# Editing a helical minibinder against an HpaD domain protein

A tyrosine on a β-strand is the lone aromatic residue at this site on the HpaD domain protein from Collimonas. The rest of the surface combines helices bearing leucines, a glutamine and an arginine with neighbouring strands and loops.

Target sequence: MNKLSHSSSAGTSLDSSIKKQTVTEEQKNFLIQIAVLLGIPASRYTELIAPKAFSGPSGFDCRLHLLDAQCSVFPEVALPLSANELMGPEVGQLLEIQRKLLTEFGWYLGVSAEGLLQLSSIAWIDEVDEIVKTLDLMNAVGAMAVQQLLDSAKPNP

The starting design was a 90-residue minibinder: MNEEIKKKIKEFKNETKEIFIKLALFMYIELNEELKKELEDVYADYLKLLAEIAKYEKGEDIDEEELEEKMEKIKKRLKKLYKKVEEEIQ

Predicted structure:
């Protein structure tokens, strides 16, 4: 059926002894293509490689985390909502939002390094156009989610 | 020590993410009020712990043994809740 080639060196891959991987030239070019479509100025390309956050269409911090040695990313969008300060009825609404994010988009809510709620894709994405569309959509959906959570935290006007 | 806790954090995040994704999908089915409340309670504690982990990863002086205990407790609560929901369906 399948003809498997076991030409890998007897389980002695360089993985066990190699240094940490650096960003390859192909990965840099991949990120630059994304940056061009996002309108990020060339003076900021090194920041994208780092990776540093960049501002998305809704003003949210966005990041693209490269998957090791591949031209693919996990896009992330931080929402301006502190995870540490969510309590009570907001948690129930957040679980409802989480369910919709998973079922409709394949995204989950995590926590950023800054302690904010963060949209993340479950799967990596390797198409430049799809990454840009996903970031745009994460910003739009994230803005709606933020507004919905803020509305549910208010007493009835 | 530091290297071991970093590994435990990574494993915790991966395991709890997987369990939580499964649990969040069960909100799609009709959970009784008790199970809904349990899910909300553990999720609130989970988010607080993730924020505490984020502070630790940024270099804040957080008690590593206490952090490990919290991670183990949350993981156990999620697994227990998942089994309860699974049994409710069957």
């Amino acid at each position: 059926m399948n003809k498997l080639s076991h030409s890998s060196s007897a389980g002695t891959s360089l993985d066990s002894s190699i240094k940490k991987q650096t960003v390859t030239e192909e990965q840099k070019n991949f990120l630059i293509q994304i940056a061009v479509l996002l309108g990020i100025p060339a003076s900021r390309y090194t920041e994208l490689i780092a990776p540093k956050a960049f501002s998305g269409p809704s003003g949210f911090d966005c990041r693209l985390h490269l998957l090791d040695a591949q031209c693919s990313v996990f896009p992330e969008v931080a929402l301006p909502l502190s995870a540490n300060e969510l309590m009570g009825p907001e948690v129930g609404q957040l679980l409802e939002i989480q369910r919709k994010l998973l079922t409709e988009f394949g995204w989950y809510l995590g926590v950023s390094a800054e302690g904010l709620l963060q949209l993340s894709s479950i799967a990596w994405i390797d198409e430049v156009d799809e990454i840009v569309k996903t970031l745009d959509l994460m910003n739009a959906v994230g803005a709606m989610a933020v507004q919905q959570l803020l509305d549910s935290a208010k007493p009835n006007p | 020590m530091n290297e071991e806790i970093k590994k435990k954090i990574k494993e915790f995040k991966n395991e709890t993410k997987e369990i939580f994704i499964k649990l969040a999908l069960f909100m799609y089915i009709e959970l009784n009020e008790e199970l809904k409340k349990e899910l909300e309670d553990v999720y609130a504690d989970y988010l607080k712990l993730l924020a505490e982990i984020a502070k630790y990863e940024k270099g804040e002086d957080i008690d590593e043994e206490e952090l490990e205990e919290k991670m183990e407790k949350i993981k156990k609560r999620l697994k227990k809740l998942y089994k309860k929901v699974e049994e409710e369906i069957q």

Every structure and every effect on binding described here came from computer prediction, not measurement.

At the start, the binder's first helix lay against target L95, R99, L102, T103, Y108 and I122. Its second helix ran from the target's V91–L95 stretch past M87 to V111 and A113. Each candidate was made from the best design so far and compared with it.

## L50I

L50I was predicted to be very harmful. Binder L50, on the second helix, had rested against V111 on a target strand, and with isoleucine there the complex could no longer be modelled reliably. The two side chains are equally large and similarly greasy, but isoleucine branches right beside the backbone. That shape may have fitted poorly against the valine.

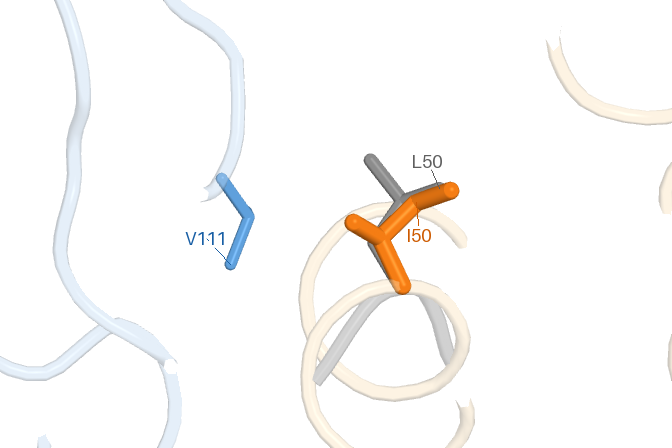
L50I near target V111, with the old side chain in gray, the new one in orange and target residues in blue. The close-ups each come from a single predicted structure, whose polar contacts are dashed; the text goes by what most predictions agree on, which may be fewer bonds.

## K17E

K17E came out behind in the prediction. The first-helix lysine had lain against target Y108, whereas the glutamate candidate had no trustworthy placement. Lysine offers an aromatic ring both a long hydrocarbon stem and a positive tip. Glutamate is shorter and negative, so it probably made a poorer partner for the tyrosine.

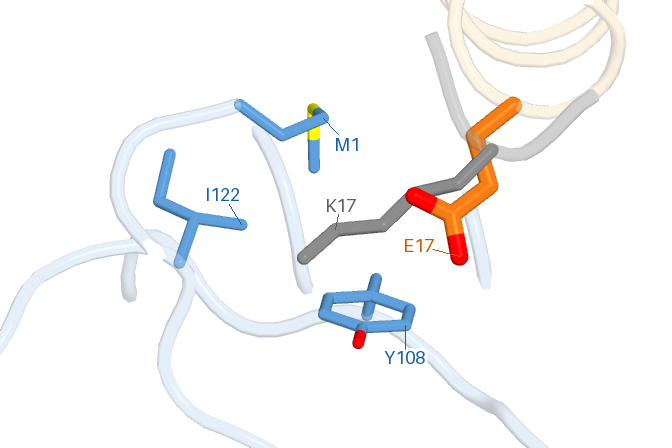
K17E with target M1, Y108 and I122.

## F20H

F20H was inferior by the score. Binder F20, on the first helix, had touched target L95. Histidine instead met Q98, Y108, L109 and G110 and hydrogen-bonded to the L109 backbone. Elsewhere, binder A24 gained contact with Q98, while binder E40 lost L95.

The new contacts alone don't explain the decline. One possibility is that partly burying a polar ring cost more than its hydrogen bond returned.

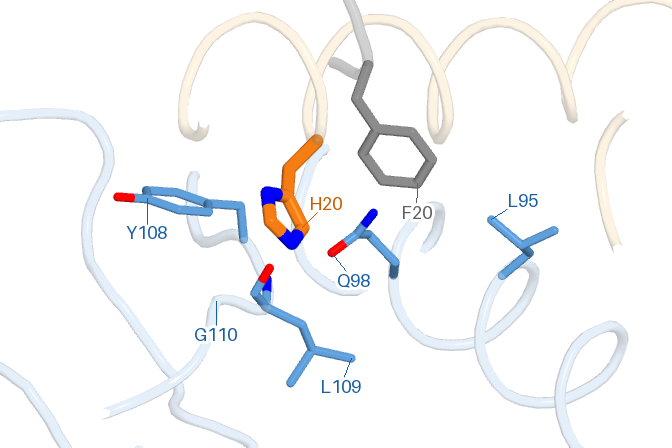
F20H with target L95, Q98, Y108, L109 and G110.

## L50M

L50M was predicted to be harmless, though it brought no gain, so leucine stayed. Methionine sat against target V111 just as leucine had. Both are hydrophobic and unbranched at the β-carbon, which supports the idea that isoleucine's trouble was its shape.

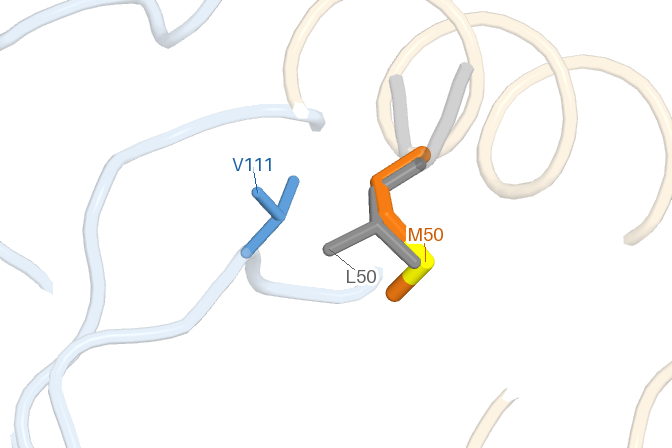
L50M beside target V111.

## A54K

A54K fell far behind in the prediction. The second-helix alanine had touched A113 in a target loop, and the lysine candidate yielded no dependable complex. Contact between two alanines implies a close approach, so there was probably little room for a long, charged side chain.

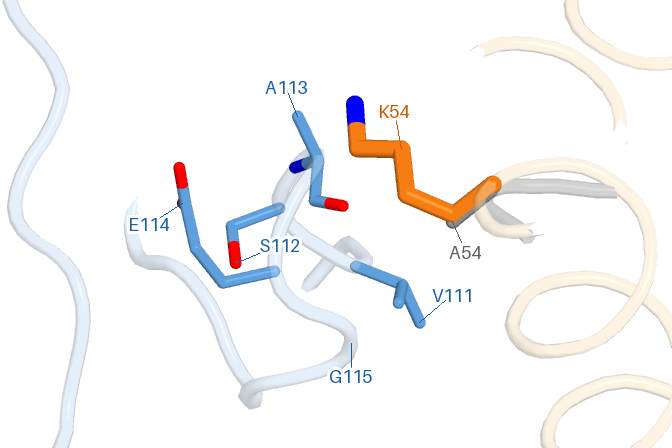
A54K laid onto the earlier design's pose, with target V111, S112, A113, E114 and G115.

## K58I

K58I was predicted to be harmful. Binder K58, a turn further along the second helix, had only grazed target A113 and E114, yet replacing it left the binding pose uncertain. Such light contact explains little. The lysine may have offered a loose attraction to the negative E114 that isoleucine could not supply.

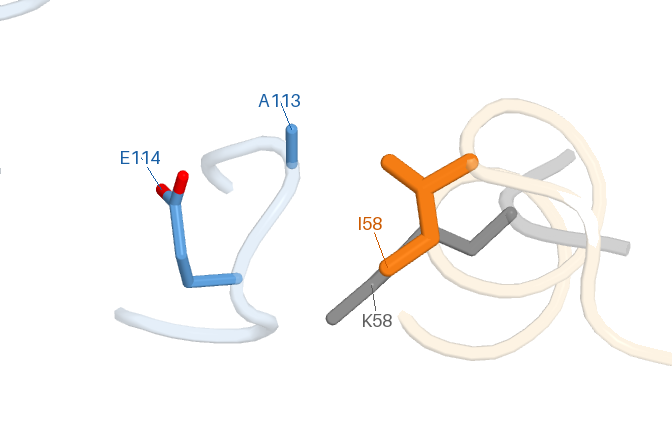
K58I near target A113 and E114.

## E40S

By the score, E40S was inferior. Binder E40, on the second helix, had lain over G92 and L95 of a target helix, while serine only brushed those residues and V91. Glycine leaves a shallow hollow in a helix surface, and glutamate's stem plausibly covered it better than the short serine could.

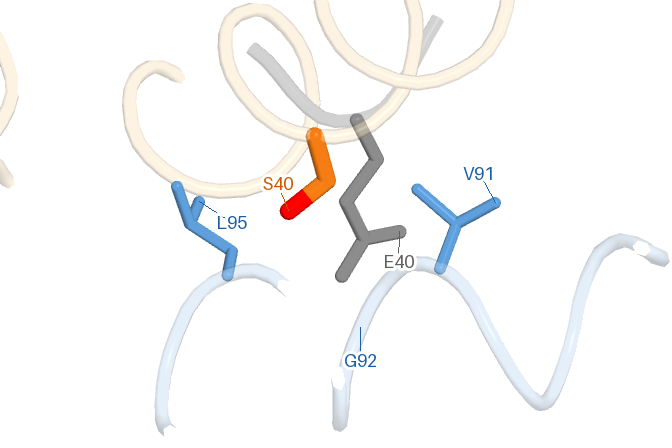
E40S with target V91, G92 and L95.

## L47F

L47F came out level in the prediction and was not carried forward. Binder L47, on the second helix, had loosely faced target A83, L86, L94, V111 and L117. Phenylalanine made firmer contact with L86, L109, G110, V111 and L117. Binder A24, M27 and E40 also picked up target Q98, L95 and V91, respectively.

This hydrophobic pocket apparently had room for a ring, but the fuller packing did not translate into a better result.

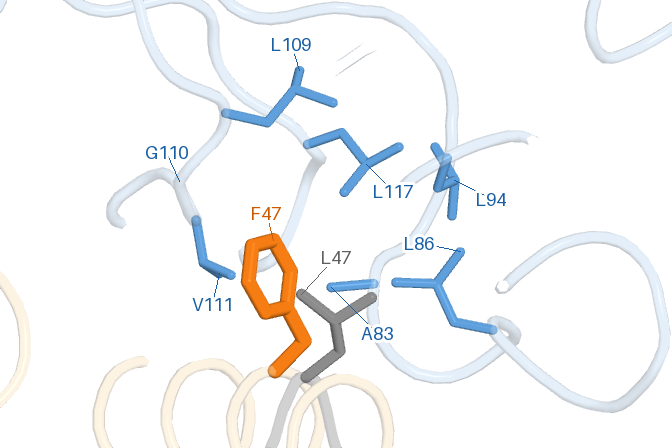
L47F among target A83, L86, L94, L109, G110, V111 and L117.

## E40D

E40D came out behind in the prediction. Where binder E40 had covered target G92 and L95, aspartate gave no convincing arrangement of the two proteins. Negative charge alone was therefore not enough. Like serine, aspartate is shorter than glutamate and less favourable in a helix, and either property could have mattered.

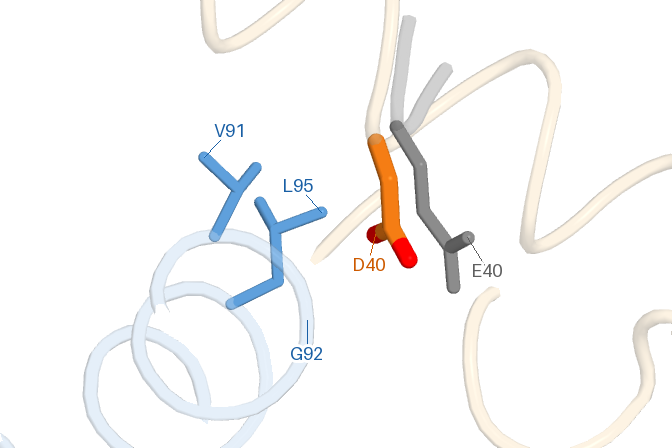
E40D with target V91, G92 and L95.

## E40R

E40R was far inferior by the score. With arginine replacing the glutamate over target G92 and L95, the binder could not be placed with confidence. Arginine has ample reach and suits helices, so its bulk or reversed charge was the likelier problem. Taken together, the edits at this position suggest a preference for glutamate's particular length, and perhaps its charge too.

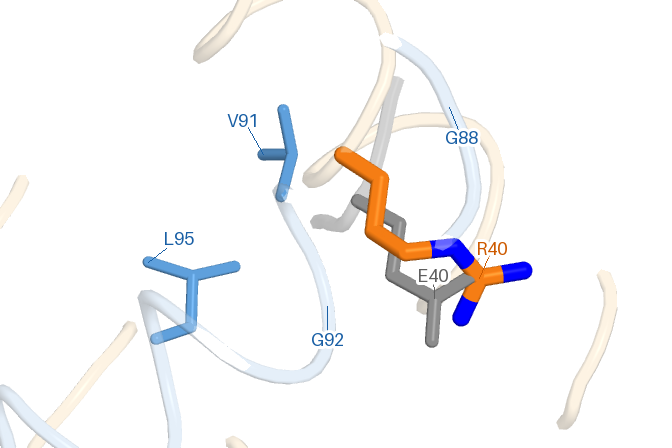
E40R with target G88, V91, G92 and L95.

## L47A

L47A was predicted to be strongly harmful. Binder L47 had made only light contact around target L86, L94, V111 and L117, but trimming it to alanine left no reliable pose. Since phenylalanine had been tolerated, the likely requirement was enough hydrophobic volume to occupy the pocket. A side chain can apparently matter even when it fits loosely.

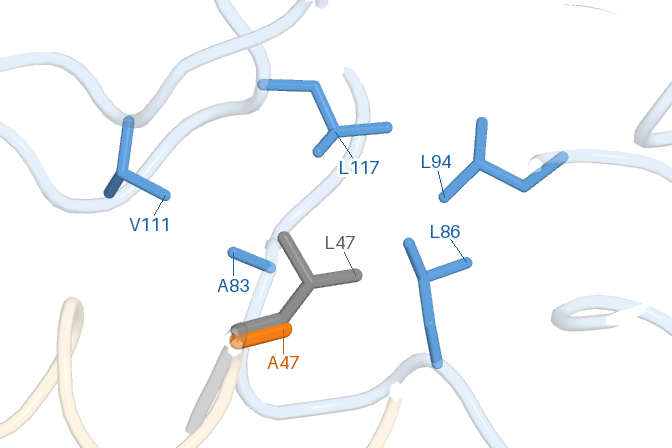
L47A laid onto the earlier design's pose, with target A83, L86, L94, V111 and L117.

## A24T

A24T was predicted to be helpful and became the best design so far. The first-helix alanine had hardly reached target Q98, R99 and L102. Threonine settled against these residues and formed a hydrogen bond to Q98.

Threonine carries both a hydroxyl and a methyl group, which seems well suited to a patch where a polar amide sits beside a leucine.

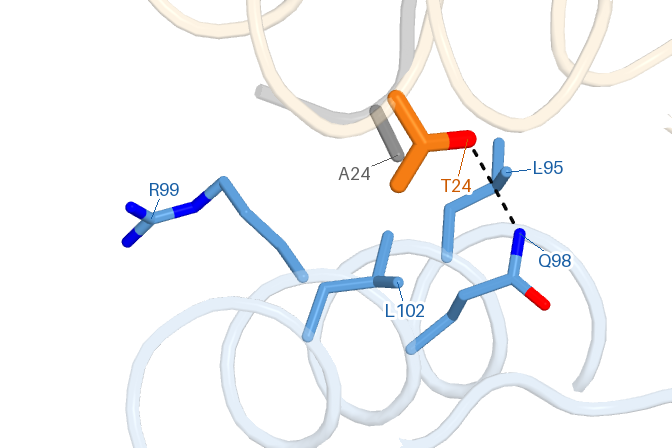
A24T with target L95, Q98, R99 and L102.

## A44L

A44L, added to the T24 design, came out ahead in the prediction and was kept. Binder A44, on the second helix, had touched target V91, and leucine held that contact while extending to L86 in the adjacent loop. Binder K48 also gained a hydrogen bond to the L86 backbone, although binder Y28 lost a contact with L95.

The larger side chain probably helped by covering more hydrophobic surface, with the nearby hydrogen bond possibly steadying the loop.

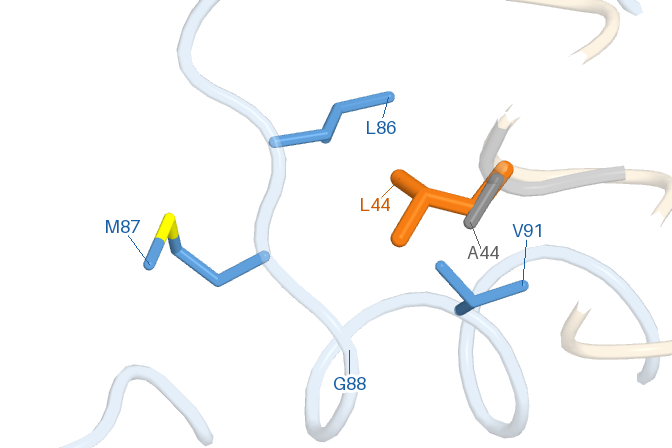
A44L with target L86, M87, G88 and V91.

## F20I

F20I was superior by the score and joined T24 and L44 in the best design so far. By this stage binder F20 no longer lay against target L95 and only skimmed Q98. Isoleucine did the same, so the contacts don't account for the gain.

A smaller nonpolar residue may have let the helices settle more comfortably. That would be compatible with the polar histidine faring poorly, though it was tried in an earlier design.

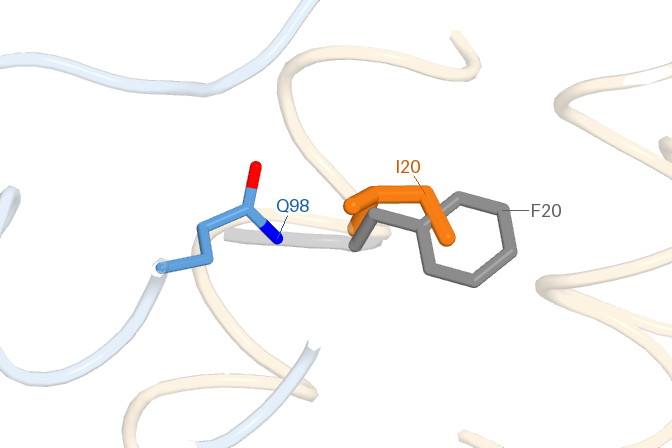
F20I near target Q98.

## K17R

K17R was predicted to be harmless but no better, and lysine remained. Arginine lay against target Y108 as lysine had. Set beside the glutamate result, this suggests that the tyrosine favoured a long, positive neighbour, with little to choose between these two.

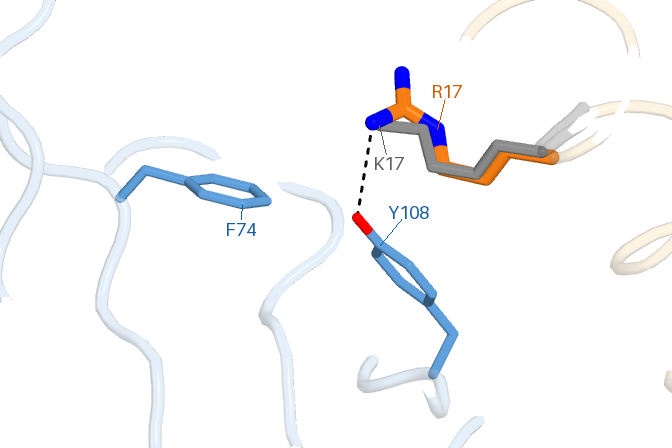
K17R with target F74 and Y108.

## Y43Q

Y43Q came out a long way behind in the prediction. In the best design so far, the second-helix tyrosine lay across target V91, L94 and L95 and hydrogen-bonded to Q98. Glutamine retained only the L95 contact.

Tyrosine appears to have done two jobs, covering a hydrophobic patch with its ring and presenting a hydroxyl to the amide at its edge. The hydrophobic coverage shrank and the bond vanished together, so their separate contributions are unknown.

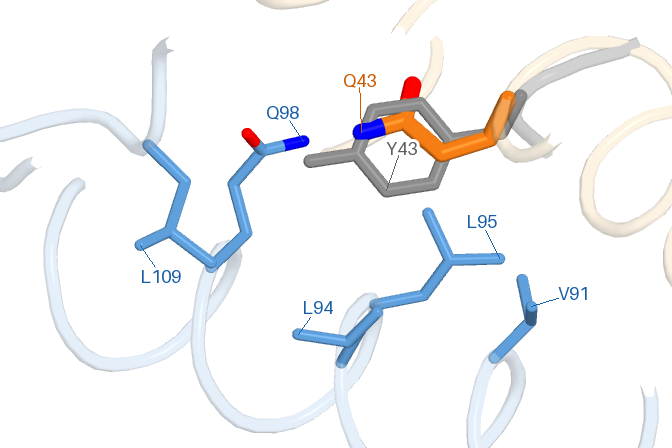
Y43Q with target V91, L94, L95, Q98 and L109.

## The final design

The best design overall was F20I+A24T+A44L. It was far superior to the start by the score, and its interface was predicted with confidence.

Final sequence: MNEEIKKKIKEFKNETKEIIIKLTLFMYIELNEELKKELEDVYLDYLKLLAEIAKYEKGEDIDEEELEEKMEKIKKRLKKLYKKVEEEIQ

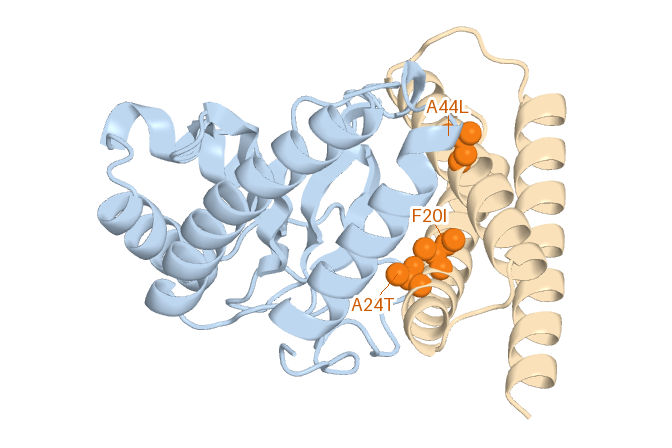
The final complex, with the target in pale blue, the binder in pale orange and the side chains that differ from the start as orange spheres.

## What this target wants from a binder

The predictions favoured substantial hydrophobic side chains along the binder's second helix. These were tyrosine at 43 over target V91, L94 and L95, leucine at 44 against L86 and V91, leucine or phenylalanine at 47 near L86 and L117, and leucine or methionine at 50 against V111. On the first helix, isoleucine was preferred at 20, for reasons that remained unclear.

The modelled hydrogen bonds ran from binder T24 and Y43 to target Q98, and from binder K48 to the target L86 backbone. Around the edges, the predictions favoured lysine or arginine at 17 beside target Y108, glutamate at 40 over G92, alanine at 54 against A113, and lysine at 58. Binder I21, L25, Y28 and L39 also contacted the target but were never varied.

The predictions argued most strongly against isoleucine at 50, lysine at 54, arginine at 40, alanine at 47 and glutamine at 43. They also disfavoured glutamate at 17, histidine at 20, serine or aspartate at 40, and isoleucine at 58. Extra contacts did not always help, and the more promising approach was to match each side chain's size, shape and polarity to the patch it faced.